# Minibinder design against a bacterial xylose isomerase-like TIM barrel domain-containing protein

Target sequence: MKGHPGYQCDTAEWAIAVCDAVGSEHLKILYDIYHQQIMQGDVIARIRQYRDYIGHYHTAGVPGRRELDDRQEINYPAVMRAIVESGYDGFVGHEFIPTWDDPLAALRHAIGVCDV

Starting binder: MYHAVLIFKGEGDSEEMLKKLYEEAERLSEENGEKVDVFVLEKSDEIDEALLEALPKLLEKYDRVFIVY

The two are predicted to dock like this:
């Protein structure tokens, strides 16, 4: 893990710093839950902390950016509750690489898992 | 709405993921009437002065700008 404090451009803190430097309400980050889990974890805490900076969310299963089935490790119902509780009223994009024979079924399953 | 998505591409990012993002942008434009432009930029550990100059100009042209890190 790259452990230098401050600005790695593949961490939320780097993107937050860009937002702060520009200072516009129209500049937001896309919070990729998969990416956050891989890089730092602490997914729910960072959603709460960075809520004012987040303009969109993406989901995927860890490991492998796969479906949101029982083979992946993220507790998506709990994450989704945190998103709703943060006051977010936008959309969530499901951005995984499906391995199921029916990719539309994988998408419908993800929608169901995240319906809190 | 007119959106810009700034993708900061690193060595680990795949063309498959970029293709999915372009397809999602096209789908949203067709279905929701939102225009989405995608910009792919090189990753850097430092906040580049050129980036800080460009972002306010993008915000003059786009209603929303999203950073994908």
């Amino acid at each position: 893990m790259k452990g230098h404090p401050g600005y790695q451009c593949d961490t939320a803190e780097w993107a937050i710093a860009v937002c702060d430097a520009v200072g516009s309400e129209h500049l937001k980050i896309l919070y990729d839950i998969y990416h956050q889990q891989i890089m730092q974890g602490d997914v729910i805490a960072r959603i709460r902390q960075y809520r004012d900076y987040i303009g969109h969310y993406h989901t995927a299963g860890v490991p492998g950016r796969r479906e949101l089935d029982d083979r992946q490790e993220i507790n998506y119902p709990a994450v989704m509750r945190a998103i709703v509780e943060s006051g977010y009223d936008g959309f969530v994009g499901h951005e995984f690489i499906p391995t199921w024979d029916d990719p539309l079924a994988a998408l419908r399953h993800a929608i169901g898992v995240c319906d809190v | 709405m007119y959106h810009a998505v700034l993708i900061f591409k690193g060595e680990g990012d795949s063309e498959e993921m970029l293709k999915k993002l372009y397809e999602e942008a096209e789908r949203l434009s067709e279905e929701n009437g939102e225009k989405v432009d995608v910009f792919v930029l090189e990753k850097s550990d430092e906040i580049d002065e050129a980036l800080l100059e460009a972002l306010p100009k993008l915000l003059e042209k786009y209603d929303r700008v999203f950073i994908v890190y």

All structures and binding changes described here were computed by a predictive model, and none was measured.

## Helix 1, strand 3 and helix 2

The first variant was L21K/V36M. Neither the binder's L21, in helix 1, nor its V36, in a loop, had a steady contact with the target. Together, the changes raised predicted affinity, and this became the working design.

The new side chains made no steady contact either, but the pose shifted. The binder's E24 came against target L30 and H58, close to the like-charged D32, while its helix 2 lost packing on target W14, V18 and L27. The benefit was probably indirect and could not be assigned to either change alone.

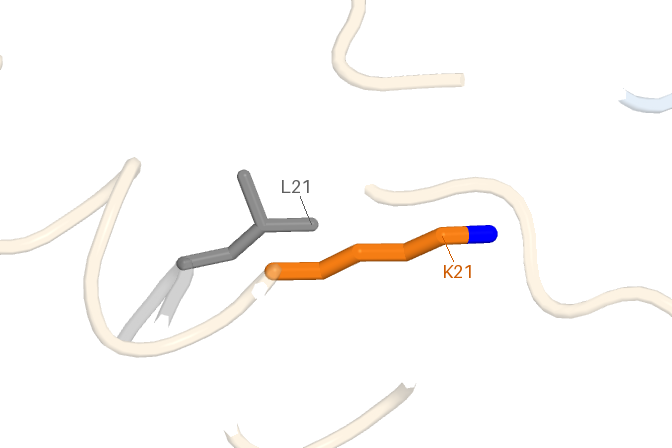
L21K, with the old binder laid onto the new pose and the old side chain in gray and the new in orange; target residues, blue in the close-ups, are too distant to be drawn here. Each close-up shows one of several predicted models, with close polar atoms joined by dashes; the text counts only contacts that most of the models share.

I67A changed a residue in the binder's strand 3 that packed on target V18, L27 and I29 and made backbone hydrogen bonds with K28 and L30. The effect on predicted binding was strongly negative, and I67 was retained.

Alanine kept the backbone bonds but lost the side-chain packing, and the binder's E24 lost its hold on target L30 and H58. Strand pairing alone apparently could not make up for leaving this hydrophobic patch unfilled.

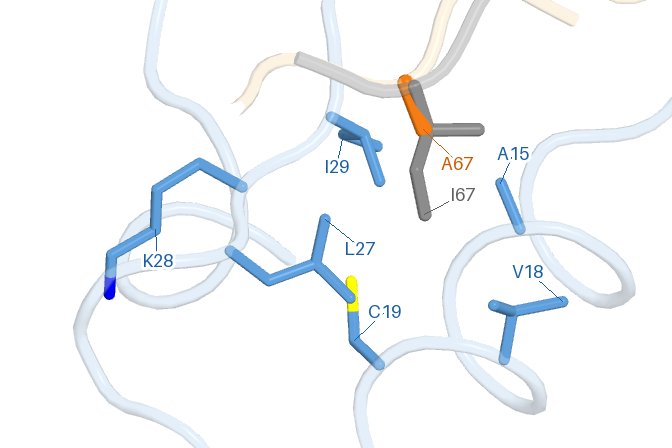
I67A with target A15, V18, C19, L27, K28 and I29.

Next came L59F in helix 2, where the leucine lay against target H26 and L27. Relative to the working design, predicted affinity was neither clearly raised nor lowered, so leucine stayed.

Phenylalanine kept those contacts and also reached target V22 and S24, while the binder's N32 lost its packing on target F91. The site seemed to have room for a ring without rewarding it.

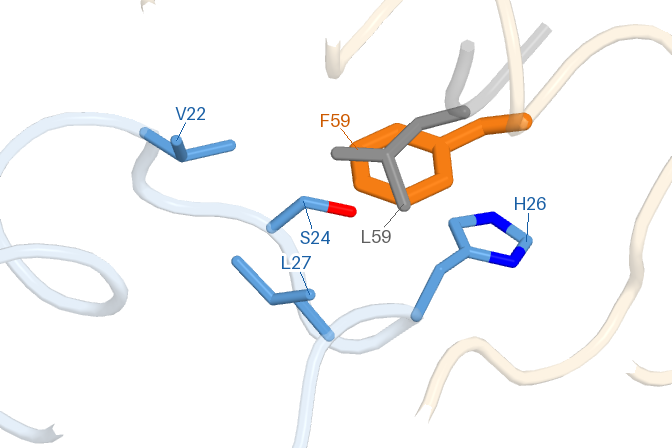
L59F with target V22, S24, H26 and L27.

## The two helices and the loop at position 10

E24Q replaced a helix 1 glutamate that packed on target L30 and H58, formed a salt bridge with R65 and sat near D32. Upon this change, the complex was predicted to form more readily, and Q24 entered the working design.

Glutamine kept the packing and hydrogen-bonded to target D32. The bridge to R65 went, but the binder's K20 gained one with target E95. An amide is about the size of a carboxylate yet is neutral and can donate hydrogen bonds, so the change likely turned a repulsion into an attraction.

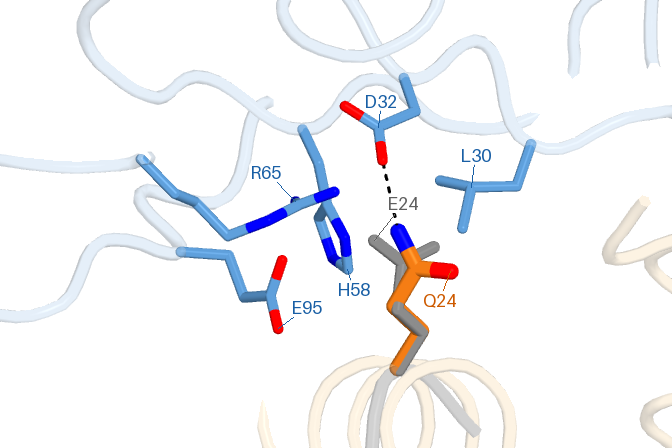
E24Q with target L30, D32, H58, R65 and E95.

G10K added a side chain at a binder loop position that had no steady target contact. It raised predicted affinity and was carried forward.

The lysine packed on target C9 and formed a salt bridge with D10. The binder's D45 also gained a hydrogen bond to the backbone of target C9, and its I47 packed on target W14. A long, positive side chain plausibly helped by reaching an acidic group that glycine could not.

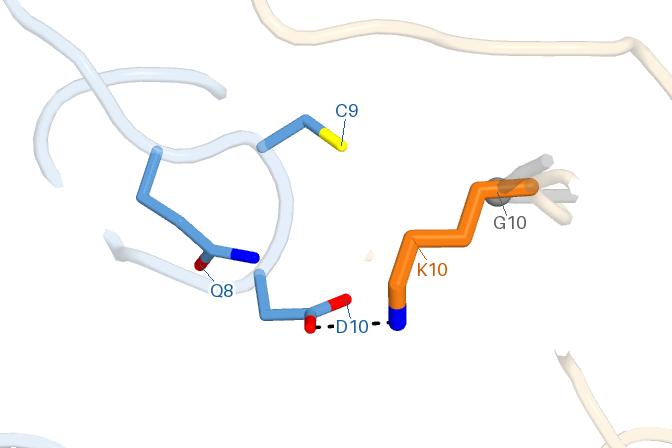
G10K with target Q8, C9 and D10.

L55Q altered a helix 2 leucine that rested on target V22. Its effect on modelled binding was sharply negative, and it was dropped.

Glutamine only grazed V22, and the binder's D45 lost its contacts with target Q8 and C9. Valine's side chain offers an amide no hydrogen-bond partner, which suggested that this spot needed nonpolar packing.

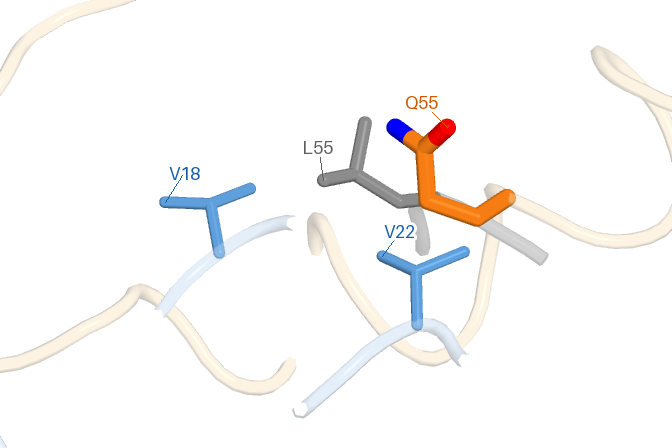
L55Q with target V18 and V22.

L28M/N32R changed two helix 1 residues. The leucine packed on target L30 and H56, and the asparagine hydrogen-bonded to H56 and lay against F91. Predicted affinity stayed about level with the working design, and neither change was adopted.

Methionine reproduced the leucine's packing. Arginine kept the asparagine's contacts, adding packing on target H56 and a hydrogen bond to the backbone of G55, but the binder's E31 no longer packed on H56. The pair may simply have traded equivalent interactions.

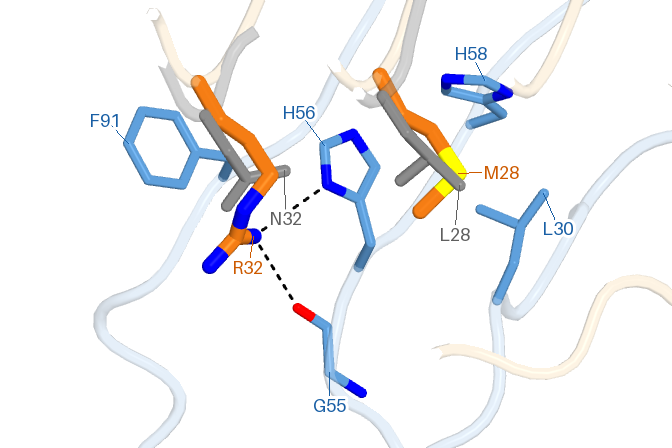
L28M/N32R with target L30, G55, H56, H58 and F91.

## Strand 3 and the loop at position 10

I67L swapped the strand 3 isoleucine, which packed on target V18, L27 and I29, for its isomer. The complex was predicted to form less readily, and isoleucine remained.

Leucine preserved the backbone bonds and the packing on V18 and I29, but touched target A15 in place of L27. Shape therefore seemed to matter as well as size. Isoleucine's branch near the backbone also generally suits a strand better.

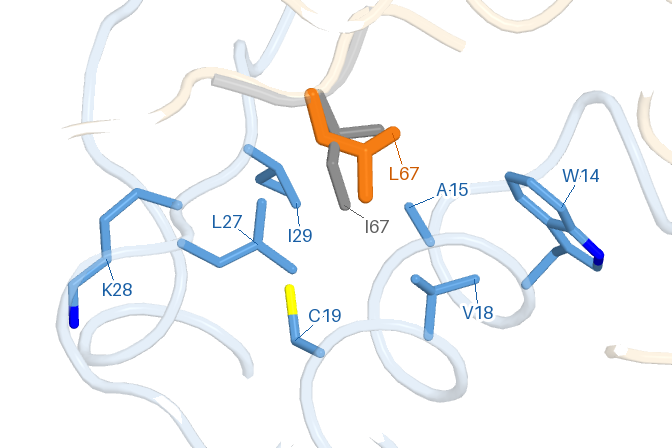
I67L with target W14, A15, V18, C19, L27, K28 and I29.

K10N replaced the loop lysine that lay on target C9 and paired with the charge of D10. It lowered predicted affinity and was not kept.

Asparagine hydrogen-bonded to D10 but gave up the salt bridge and the packing. The binder's K43 also lost its own bridge to D10, and its S44 and D45 lost contacts with target W14 and Q8. With glycine and asparagine both faring worse than lysine, positive charge and reach appeared to be what counted.

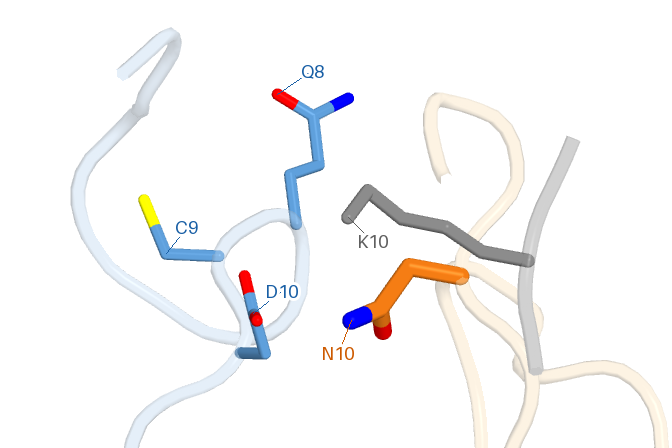
K10N with target Q8, C9 and D10.

F66H/I67F changed neighbors in strand 3. The phenylalanine covered target G55 and H56, while the isoleucine met V18, L27 and I29. The computed effect on binding was strongly negative, and both were discarded.

The binder's H66 made only glancing contact with target K28, G55 and H56. Its F67 kept the backbone bonds and the packing on V18 and I29, but reached W14 and A15 and left L27. Either change could have been responsible, although every replacement tried at position 67 had lost the L27 contact.

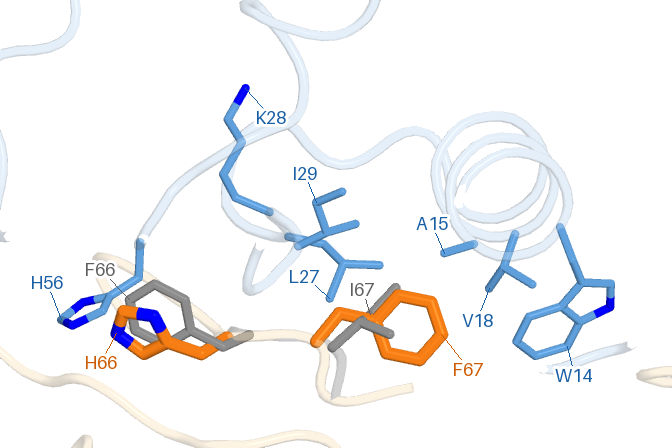
F66H/I67F with target W14, A15, V18, L27, K28, I29 and H56.

## Helix 1 and the loop at positions 44 to 46

R27Y replaced a helix 1 arginine that hydrogen-bonded to the backbone of target H94 and both packed on E95 and formed a salt bridge with it. Predicted affinity fell far below that of the working design, so arginine stayed.

Tyrosine found no steady contact. The binder's K20 also lost its bridge to target E95, and its Q24 came off target L30. A rigid, uncharged ring apparently could not replace an arginine that helped hold this part of the helix in place.

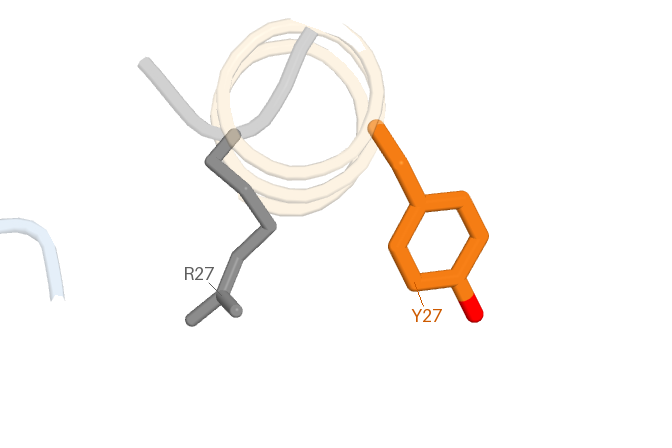
R27Y, with the old binder laid onto the new pose and no target residue near enough to be drawn.

E46S shortened a binder loop residue that touched target G3. The complex was predicted to form about as readily as before, and the working design kept its glutamate.

Serine had no steady contact with the target, suggesting that the contact with G3 had contributed little.

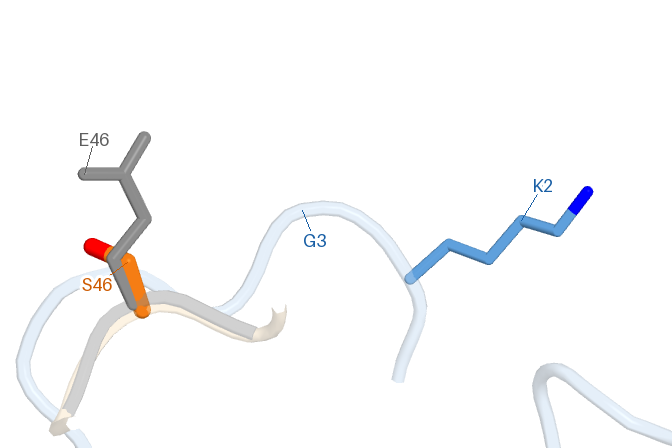
E46S with target K2 and G3.

R27I/S44A replaced both the arginine that engaged target H94 and E95 and a loop serine that had a backbone hydrogen bond with target W14. The pair greatly lowered predicted affinity and was set aside.

Isoleucine made no steady contact, alanine only brushed W14, and the binder's K20 lost its contacts with target R65 and E95. Given the R27Y result, removing the arginine could have been enough, but the cost of S44A was not isolated.

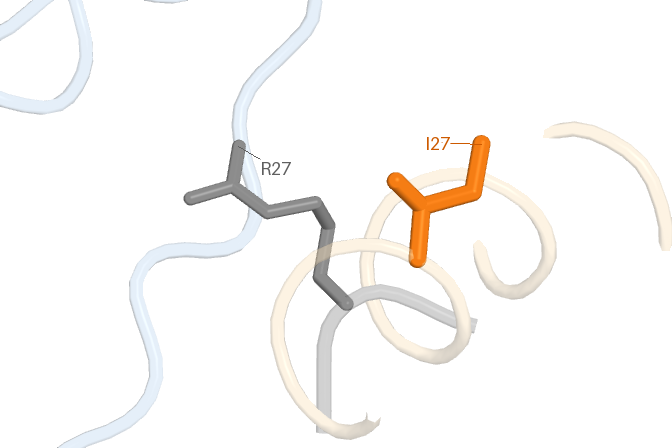
R27I, with the old binder laid onto the new pose and no target residue within drawing range.

## The loop before strand 3 and the two helices

D63N removed the charge from a binder loop residue with a backbone hydrogen bond to target H26. The effect on predicted binding was essentially neutral, and aspartate was retained.

Asparagine made the same bond, as might be expected of a contact that depended little on the side chain.

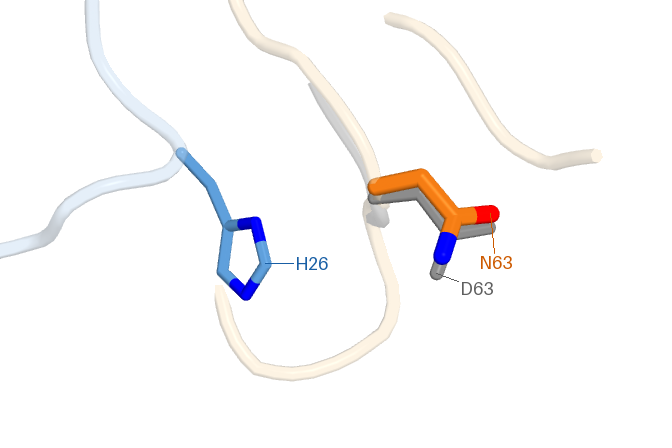
D63N with target H26.

K20R changed a helix 1 lysine that packed on target R65 and E95, forming a salt bridge with E95 despite the like charge of R65. Modelled affinity was about the same as in the working design, and lysine stayed.

Arginine lost the packing but kept both the bridge and the nearby like charge. The two basic side chains seemed to serve equally well.

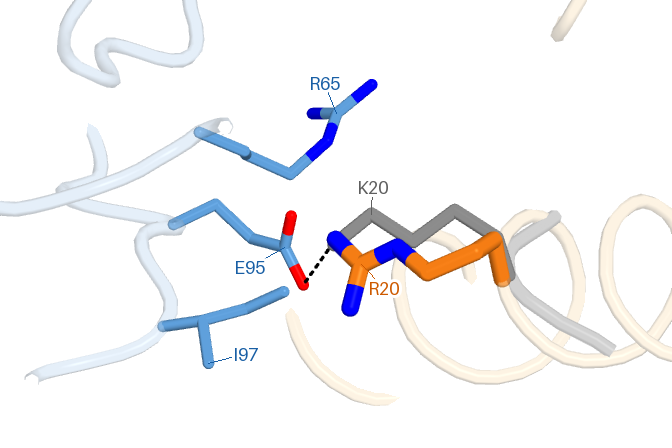
K20R with target R65, E95 and I97.

R27S/L52H altered the arginine bound to target H94 and E95, along with a helix 2 leucine that sat on target A21. The complex was predicted to form less readily, and neither change was carried forward.

Serine hydrogen-bonded to E95 and packed against it, but lacked the salt bridge and the bond to H94. Histidine had no steady contact, and the binder's S44 and D45 lost contacts with target W14, Q8 and C9. Serine's hold on E95 may explain why the loss was milder than with tyrosine or isoleucine, though the accompanying change left this uncertain.

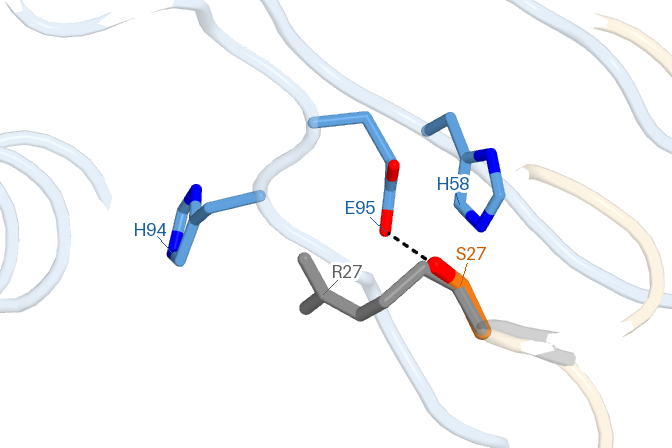
R27S with target H58, H94 and E95.

L52V placed a smaller side chain at the helix 2 position resting on target A21. It left predicted affinity roughly unchanged, and leucine was kept.

Valine packed on both target A21 and V22, so a smaller nonpolar residue appeared sufficient here.

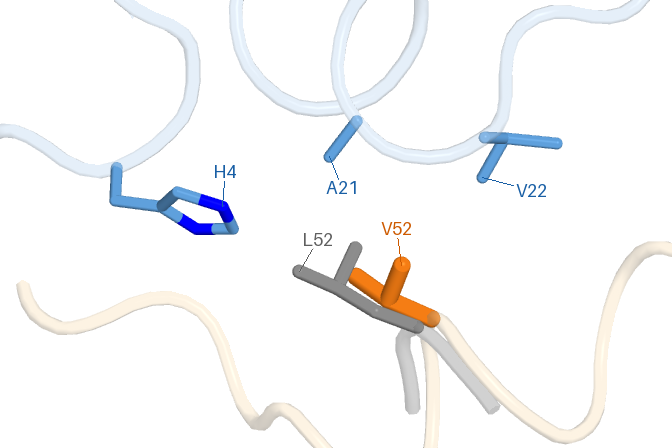
L52V with target H4, A21 and V22.

## The complete interface

The best design overall carried G10K/L21K/E24Q/V36M. It was predicted to bind far better than the starting binder, and its interface was modelled with confidence.

Final binder: MYHAVLIFKKEGDSEEMLKKKYEQAERLSEENGEKMDVFVLEKSDEIDEALLEALPKLLEKYDRVFIVY

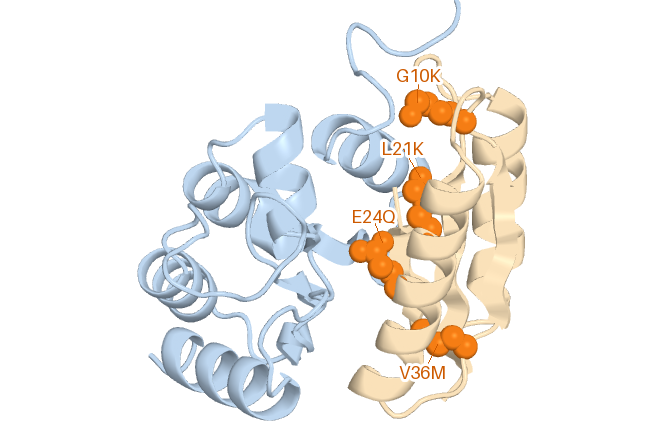
The whole final complex, with the target in pale blue, the binder in pale orange and the side chains that differ from the start as orange spheres.

The predictions favored a binder whose strand 3 paired with the target backbone from H26 to L30, supported by well-fitted hydrophobic packing. Binder position 67 did best as isoleucine against target V18, L27 and I29, and position 55 as leucine against V22. Shrinking or reshaping the first, or making the second polar, was unfavorable. The binder's F66, V68 and Y69 also packed on the target but were never changed alone.

Around this core, the predictions favored matching the target's acidic residues: arginine at binder position 27 and lysine or arginine at 20 for target E95, lysine at 10 for target D10, and neutral glutamine at 24 beside target D32. The choices to avoid were a negative charge at 24 and the loss of the positive charge at 10 or 27. Binder positions 46, 52, 59 and 63, and the pair 28 and 32, tolerated modest substitutions without predicted gain.